# Side-chain swaps in a minibinder against a TfoX/Sxy family protein

The target was a TfoX/Sxy family protein from Pseudorhodobacter sp., or possibly one domain of it, and the binder was a helical miniprotein of 63 residues.

Target sequence: MAYNEDALQLLRNDLAALPVVEKKMFGALCFMLHGNMLCGAQPNGALFRTSPDDYATALAIAGASPMCMGKDRQMKGFVECDMDALQDDTQRAAFLSLSLSFVNSLPPK

Starting binder sequence: GDDDEEDEDNVQMFSALVEYLYATSKSPEEFLEGVKEVYEKYGLDPENKRYRKVVEKYERKLQ

The two are predicted to dock like this:
Amino acid sequence: MAYNEDALQLLRNDLAALPVVEKKMFGALCFMLHGNMLCGAQPNGALFRTSPDDYATALAIAGASPMCMGKDRQMKGFVECDMDALQDDTQRAAFLSLSLSFVNSLPPK
Amino acid sequence: GDDDEEDEDNVQMFSALVEYLYATSKSPEEFLEGVKEVYEKYGLDPENKRYRKVVEKYERKLQ
């Protein structure tokens, strides 16, 4: 399975009031807001897009981990969380707040 | 998955990642290493012309 169905449903519920569009990207189910990627459901949790300024704050949320390329390249602006963190309403809301703050600051595409 | 539909969305996500690498890389060599890591992470074909066009666009800007 390319994404966790429980992760997807949690994100759908939280985002139900926003005009998000769902797209499959690299096997994950991503939520787009005004043409910008906001977050996505992955097999073992979720991916959240944040600003570079908020990256350290996002990583401090319990259950957060960097999105890495190769051995050592952290993609600063993308944070992953596991299902335990995603199932916690407070942690999930904290990730979403940072993602929404960033994506709402971007021009629509 | 359904390759035709996902190909366009995959290229869009790939472009966003490559743009990030362009903004954060200090040399063409560092940029291309990052692109290789993206190919490896997602099992993408580096010979795919649509991905190569995106990479070449940003590589030229670093010269």

The site lay mainly on the target's strands and loops. It combined nonpolar residues, including M25, F26, M37, L47, M67, M69 and F78, with the basic residues K23, R49, R73 and K76. All structures and binding effects were computed rather than measured. Each candidate was built on, and compared with, the best design up to that point, called the working design.

## D9N

Binder D9, in helix 1, had no assignable contacts because the starting design could not be placed reliably on the target. Swapping it for asparagine left the ranking about the same. The placement was still uncertain, and the starting sequence remained the working design.

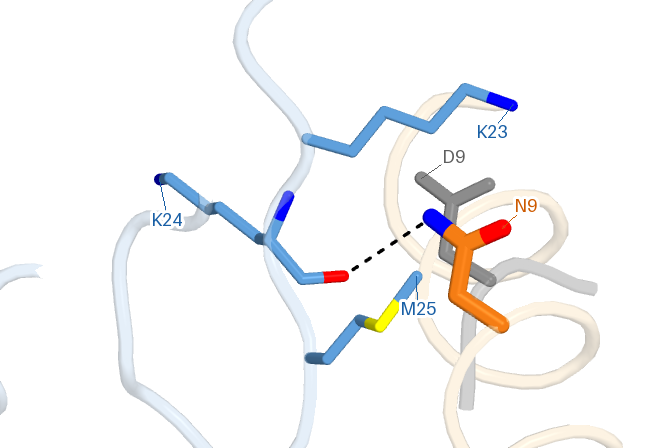
D9N with target K23, K24 and M25; close-ups show the old side chain in gray, the new one in orange and target residues in blue. These views use one predicted model apiece and draw its polar contacts as dashes; the text counts only contacts that most of the models share.

## M13F

Binder M13, also in helix 1 and without defined partners, became phenylalanine. Predicted affinity rose, and this candidate became the working design. The binder now adopted a defined pose, with F13 against target M25, F26, C30, M37, L47 and M67. A rigid aromatic ring probably filled this nonpolar pocket better than flexible methionine.

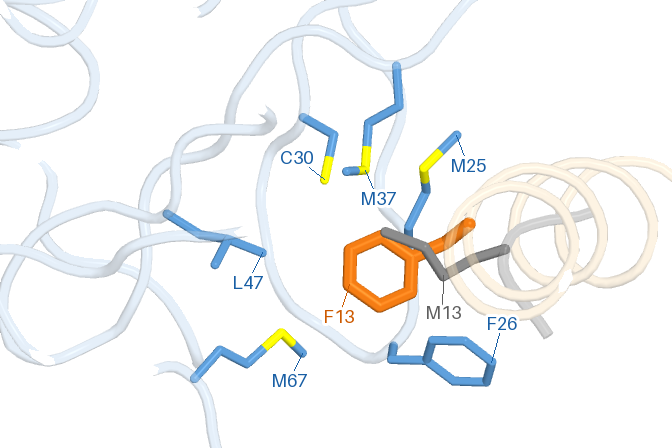
M13F with target M25, F26, C30, M37, L47 and M67.

## Y20N

In binder helix 1, Y20 lay against target P52, M75, K76, G77 and F78 and hydrogen-bonded to the K76 backbone. The asparagine candidate ranked far better and was carried forward. N20 kept the hydrogen bond and the contacts with M75 and F78. Binder E33 gained a salt bridge to target R73, although some packing was lost elsewhere. Tyrosine may have been too bulky here, but the contacts alone did not explain so large a gain.

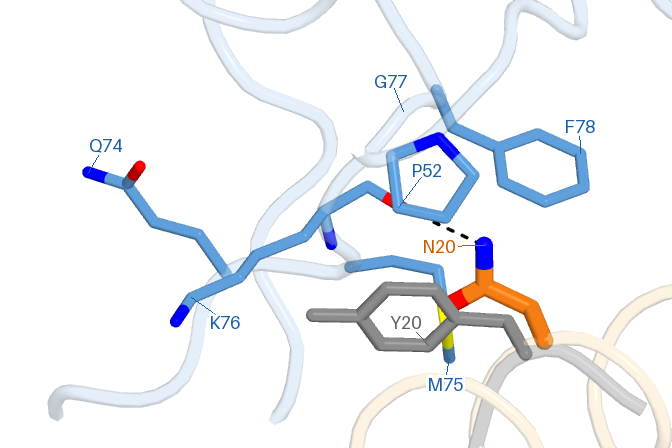
Y20N with target P52, M75, K76, G77 and F78.

## A16P

Binder A16, within helix 1, only grazed target M37, R49 and F78. With proline in its place, predicted affinity fell sharply. P16 sat more closely against M37 and R49, while binder E33 lost its salt bridge. Proline lacks the backbone NH needed for helical hydrogen bonding, so strain in the helix probably outweighed the added contact.

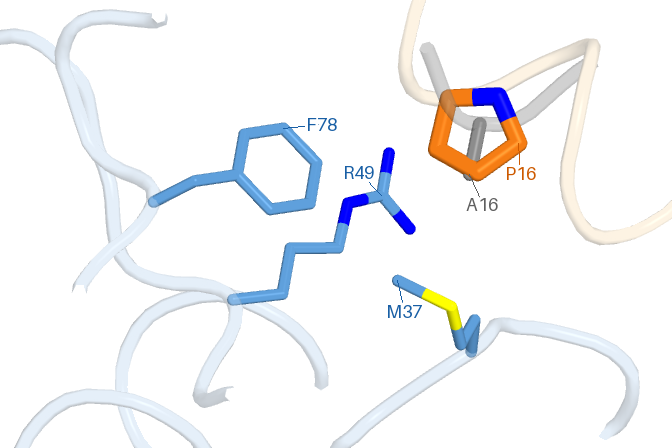
A16P with target M37, R49 and F78.

## D9N on the M13F/Y20N design

Binder D9 now rested on target K23 and M25 and formed a salt bridge with K23. The predicted effect of asparagine was neutral, and D9 stayed. N9 touched the same two residues and hydrogen-bonded to the target K24 backbone, which may have offset the lost charge pair.

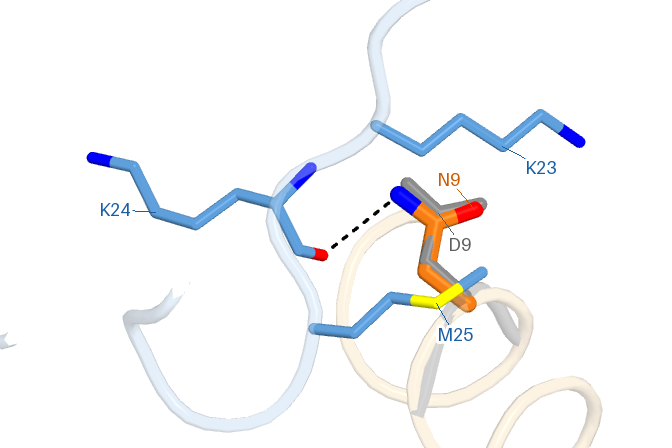
D9N with target K23, K24 and M25.

## E6Y/F13W/V38N

Before these swaps, binder E6 brushed target K24, F13 occupied the nonpolar pocket, and V38 in helix 2 touched target M69. The candidate ranked far worse and could no longer be docked with confidence. Tryptophan may have overfilled the pocket, or asparagine may have disturbed the nonpolar packing of helix 2, but the three effects could not be separated.

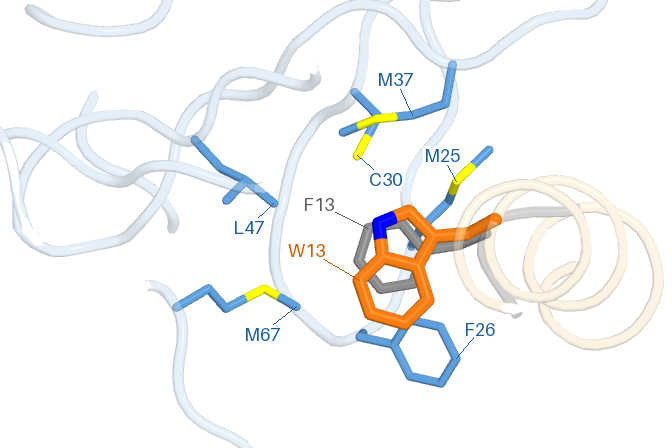
F13W with target M25, F26, C30, M37, L47 and M67.

## E37F

Binder E37, in helix 2, contacted target G70 and formed a salt bridge with R73 in the same loop. Phenylalanine made little difference to predicted affinity and was not adopted. F37 lay against target M69 and R73, and binder K41 and Y42 reached target M67. The added packing apparently balanced the lost salt bridge.

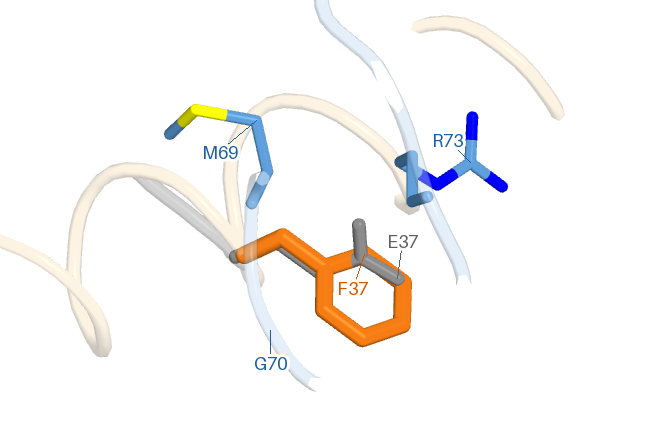
E37F with target M69, G70 and R73.

## E19D/G34E/E37Y

Binder E19 in helix 1 formed salt bridges with target R49 and K109, while in helix 2, G34 skimmed target R73 and E37 paired with it. The triple swap ranked level with the working design, which was retained. D19 kept only the R49 bridge, E34 paired with R73 in place of binder E33, and Y37 touched target M69 and hydrogen-bonded to R73. These exchanges seemed to cancel out.

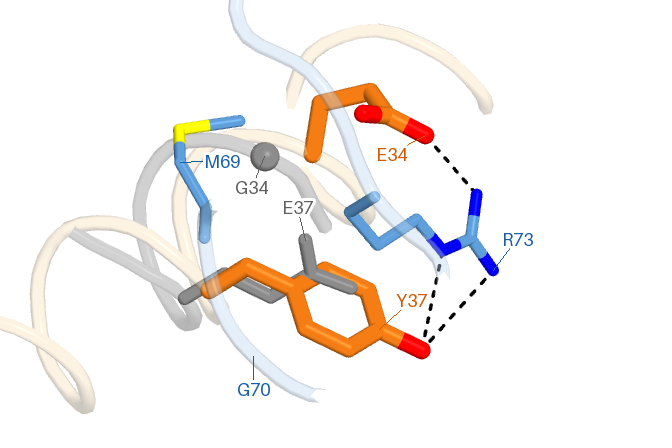
E37Y and G34E with target M69, G70 and R73.

## F13Y/N20D/L21A

Along binder helix 1, F13 filled the pocket, N20 bonded to the target K76 backbone, and L21 touched target M75. The predicted effect of swapping all three was negative. Y13 kept the same pocket neighbours, D20 bonded to the target G77 backbone instead, and A21 made no lasting contact. Burying a hydroxyl, placing a charge beside target F78 and losing the leucine contact were all plausible costs, though none was isolated.

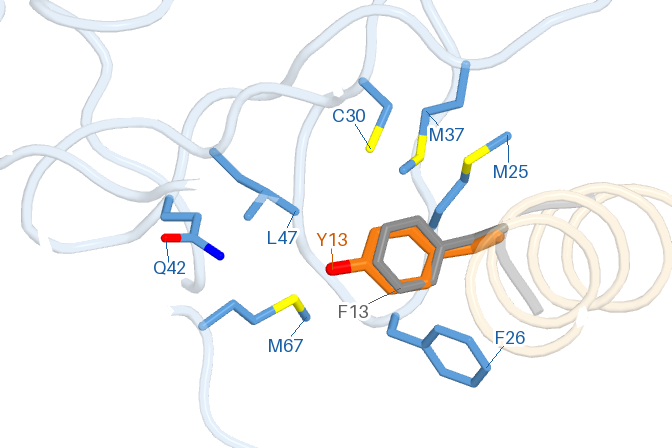
F13Y with target M25, F26, C30, M37, Q42, L47 and M67.

## D9F

Binder D9, which touched target M25 and paired with K23, was swapped for phenylalanine. Predicted affinity fell steeply. F9 still touched both residues but formed no salt bridge, and binder F13 lost contact with target C30. Because uncharged asparagine had been tolerated, the likelier cause was a bulky ring in a position suited to a small polar group.

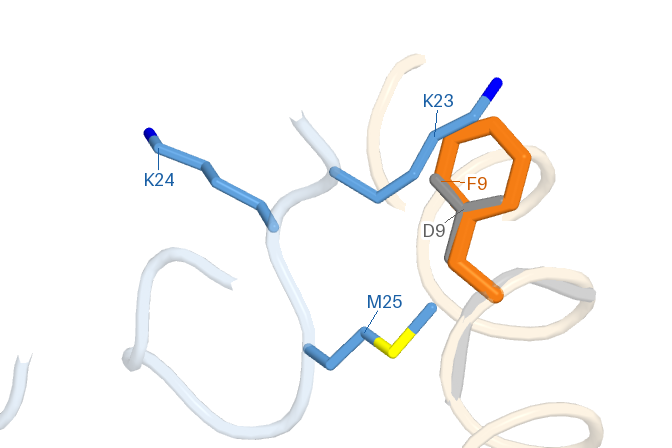
D9F with target K23, K24 and M25.

## N10D/L17R/E30D

Binder N10 hydrogen-bonded to the target F26 backbone, L17 nestled among target M67, M75 and F78, and E30 in helix 2 lightly touched target R73. Together the swaps had a strongly negative predicted effect. D30 gained a salt bridge to R73, but D10 lost the hydrogen bond, R17 lost M67, and binder F13 withdrew from target M37 and L47. A charge in the nonpolar patch and the loss of a hydrogen-bond donor at position 10 could each have contributed.

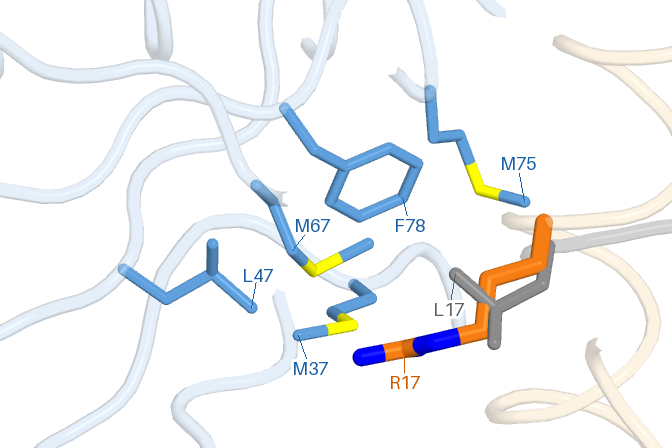
L17R with target M37, L47, M67, M75 and F78.

## V38I

Binder V38 leaned on target M69 from helix 2. Isoleucine left predicted affinity essentially unchanged, so valine stayed. I38 additionally reached target M75, while binder N20 and L21 lost their contacts with it. The extra carbon appeared to redistribute the packing without improving it.

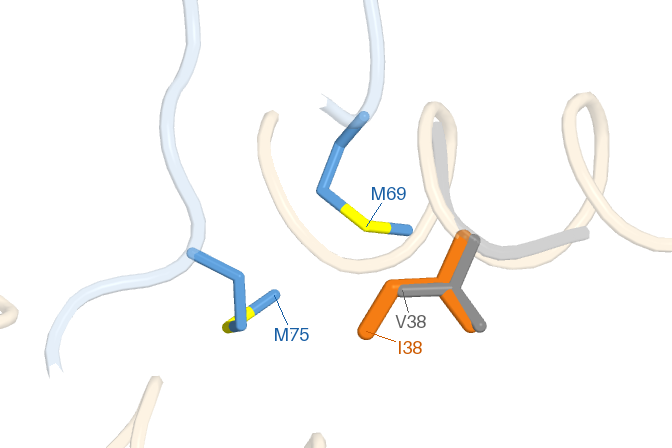
V38I with target M69 and M75.

## E37Q

Glutamine replaced binder E37, which lay against target G70 and paired with R73. The ranking hardly moved, and the swap was not kept. Q37 touched target M69 and R73 without a salt bridge, and the binder E30 backbone hydrogen-bonded to R73. As with E37F, the charge at this position appeared dispensable.

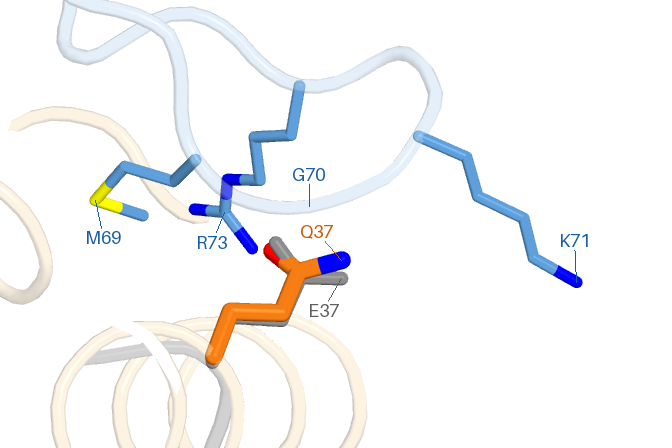
E37Q with target M69, G70, K71 and R73.

## N10I/N20E/E37W

Binder N10 and N20 bonded to the backbones of target F26 and K76, respectively, and E37 paired with target R73. This combination ranked far worse. The binder shifted and all three polar interactions disappeared, leaving I10 on target M25, E20 on M75 and K76, and W37 on M67 and M69. The two backbone hydrogen bonds may have helped hold helix 1 in register, although no single swap could be blamed.

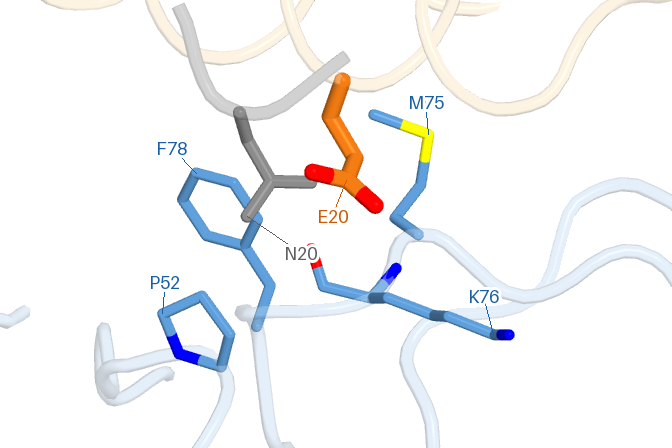
N20E with target P52, M75, K76 and F78.

## E19Q/N20H/E30N

Binder E19 paired with target R49 and K109, N20 touched target M75 and F78 while bonding to K76, and E30 grazed target R73. Predicted affinity rose, and all three swaps entered the working design. Q19 hydrogen-bonded to R49, and N30 remained peripheral. H20 kept the K76 backbone bond, added a hydrogen bond to R49, and fitted against target R49, P52, G77, F78 and F102. Binder F13, L17 and T24 also gained contacts with target M67, M69 and K76, respectively. The broader interface probably explained the gain, which this candidate alone could not assign to one swap.

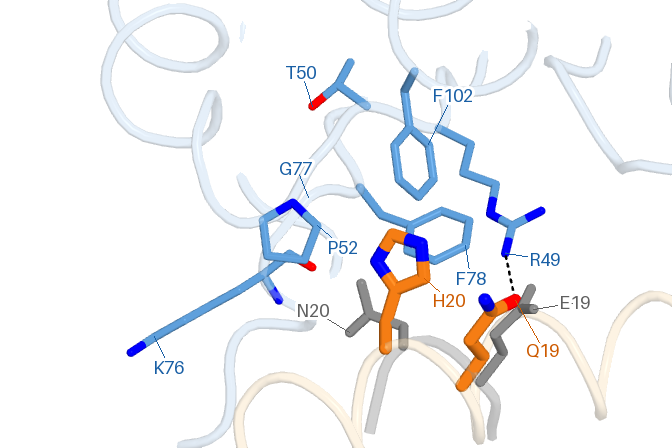
N20H and E19Q with target R49, P52, K76, G77, F78 and F102.

## H20N

Binder H20, which spanned target R49 and the K76 backbone, was returned to asparagine with Q19 and N30 left in place. The result was a large fall in predicted affinity, so histidine stayed. N20 retained only the K76 bond and the contact with target F78. This reversal pointed to histidine as the source of the preceding gain. Its compact polar ring probably reached surfaces that asparagine could not, without the bulk of tyrosine.

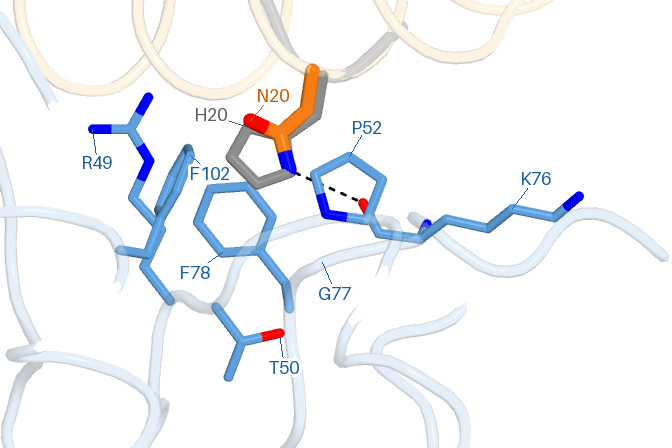
H20N with target R49, P52, K76, G77, F78 and F102.

## D9Y

Binder D9, still beside target M25 and paired with K23, became tyrosine. The candidate ranked far below the working design. Y9 touched both residues without the salt bridge, binder Q12 lost its hold on them, and binder F13 lost target C30. As with D9F, an aromatic ring here seemed to crowd the neighbouring contacts.

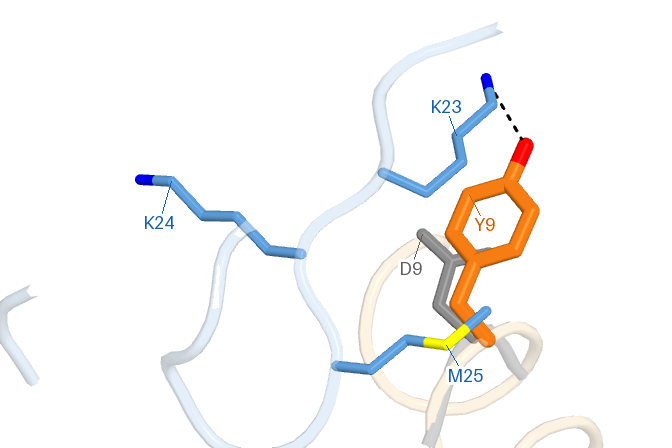
D9Y with target K23, K24 and M25.

## Q12E

Binder Q12, in helix 1, hydrogen-bonded to target K23 and touched M25. Glutamate had no appreciable predicted effect and was not carried forward. E12 formed a salt bridge with K23 but gave up M25, apparently an even trade.

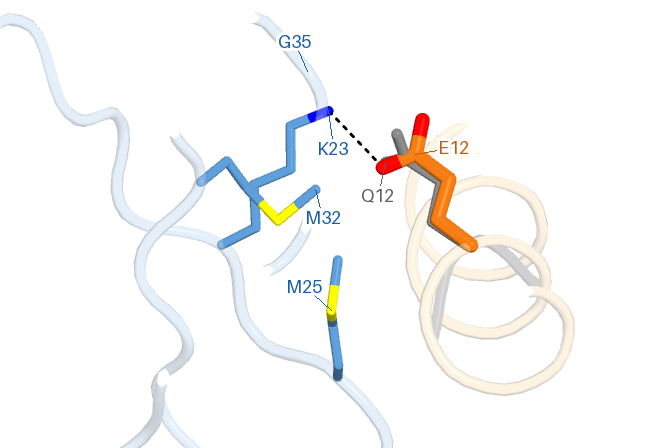
Q12E with target K23, M25, M32 and G35.

## The M13F/E19Q/Y20H/E30N design

The best design overall carried M13F/E19Q/Y20H/E30N relative to the start. It ranked far better than the starting design and had a confidently modelled interface.

Final binder sequence: GDDDEEDEDNVQFFSALVQHLYATSKSPENFLEGVKEVYEKYGLDPENKRYRKVVEKYERKLQ

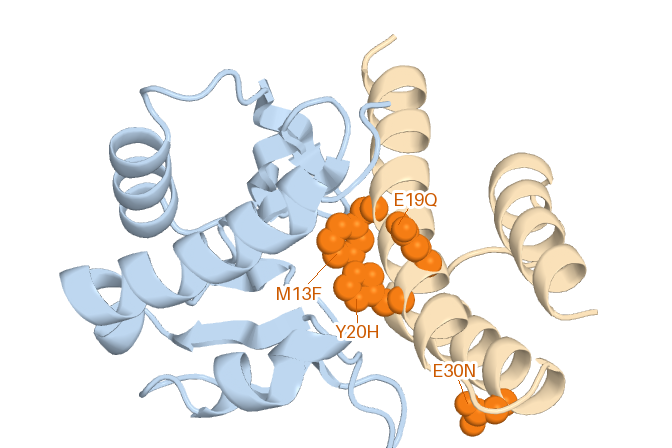
The final complex, with the target in pale blue, the binder in pale orange and side chains that differ from the start as orange spheres.

The predictions favored an interface carried mainly by binder helix 1. Position 13 did best with phenylalanine in the target pocket formed by M25, F26, C30, M37, L47 and M67, with binder L17 and L21 covering the adjoining methionine-rich surface. Position 20 did best with histidine, which combined ring packing with hydrogen bonds to target R49 and the K76 backbone. Near target K23, the predictions favored aspartate or asparagine at binder position 9 and accepted glutamine or glutamate at 12. Helix 2, facing target M69 and R73, was more permissive, tolerating acidic, amide or aromatic side chains at 37 and valine or isoleucine at 38.

The predictions disfavored aromatic rings at binder position 9, proline at 16 and tyrosine at 20. Tryptophan or tyrosine at 13, arginine at 17, acids at 20 and replacements for N10 also appeared in poorer candidates, but only alongside other swaps, so the case for avoiding each was less certain.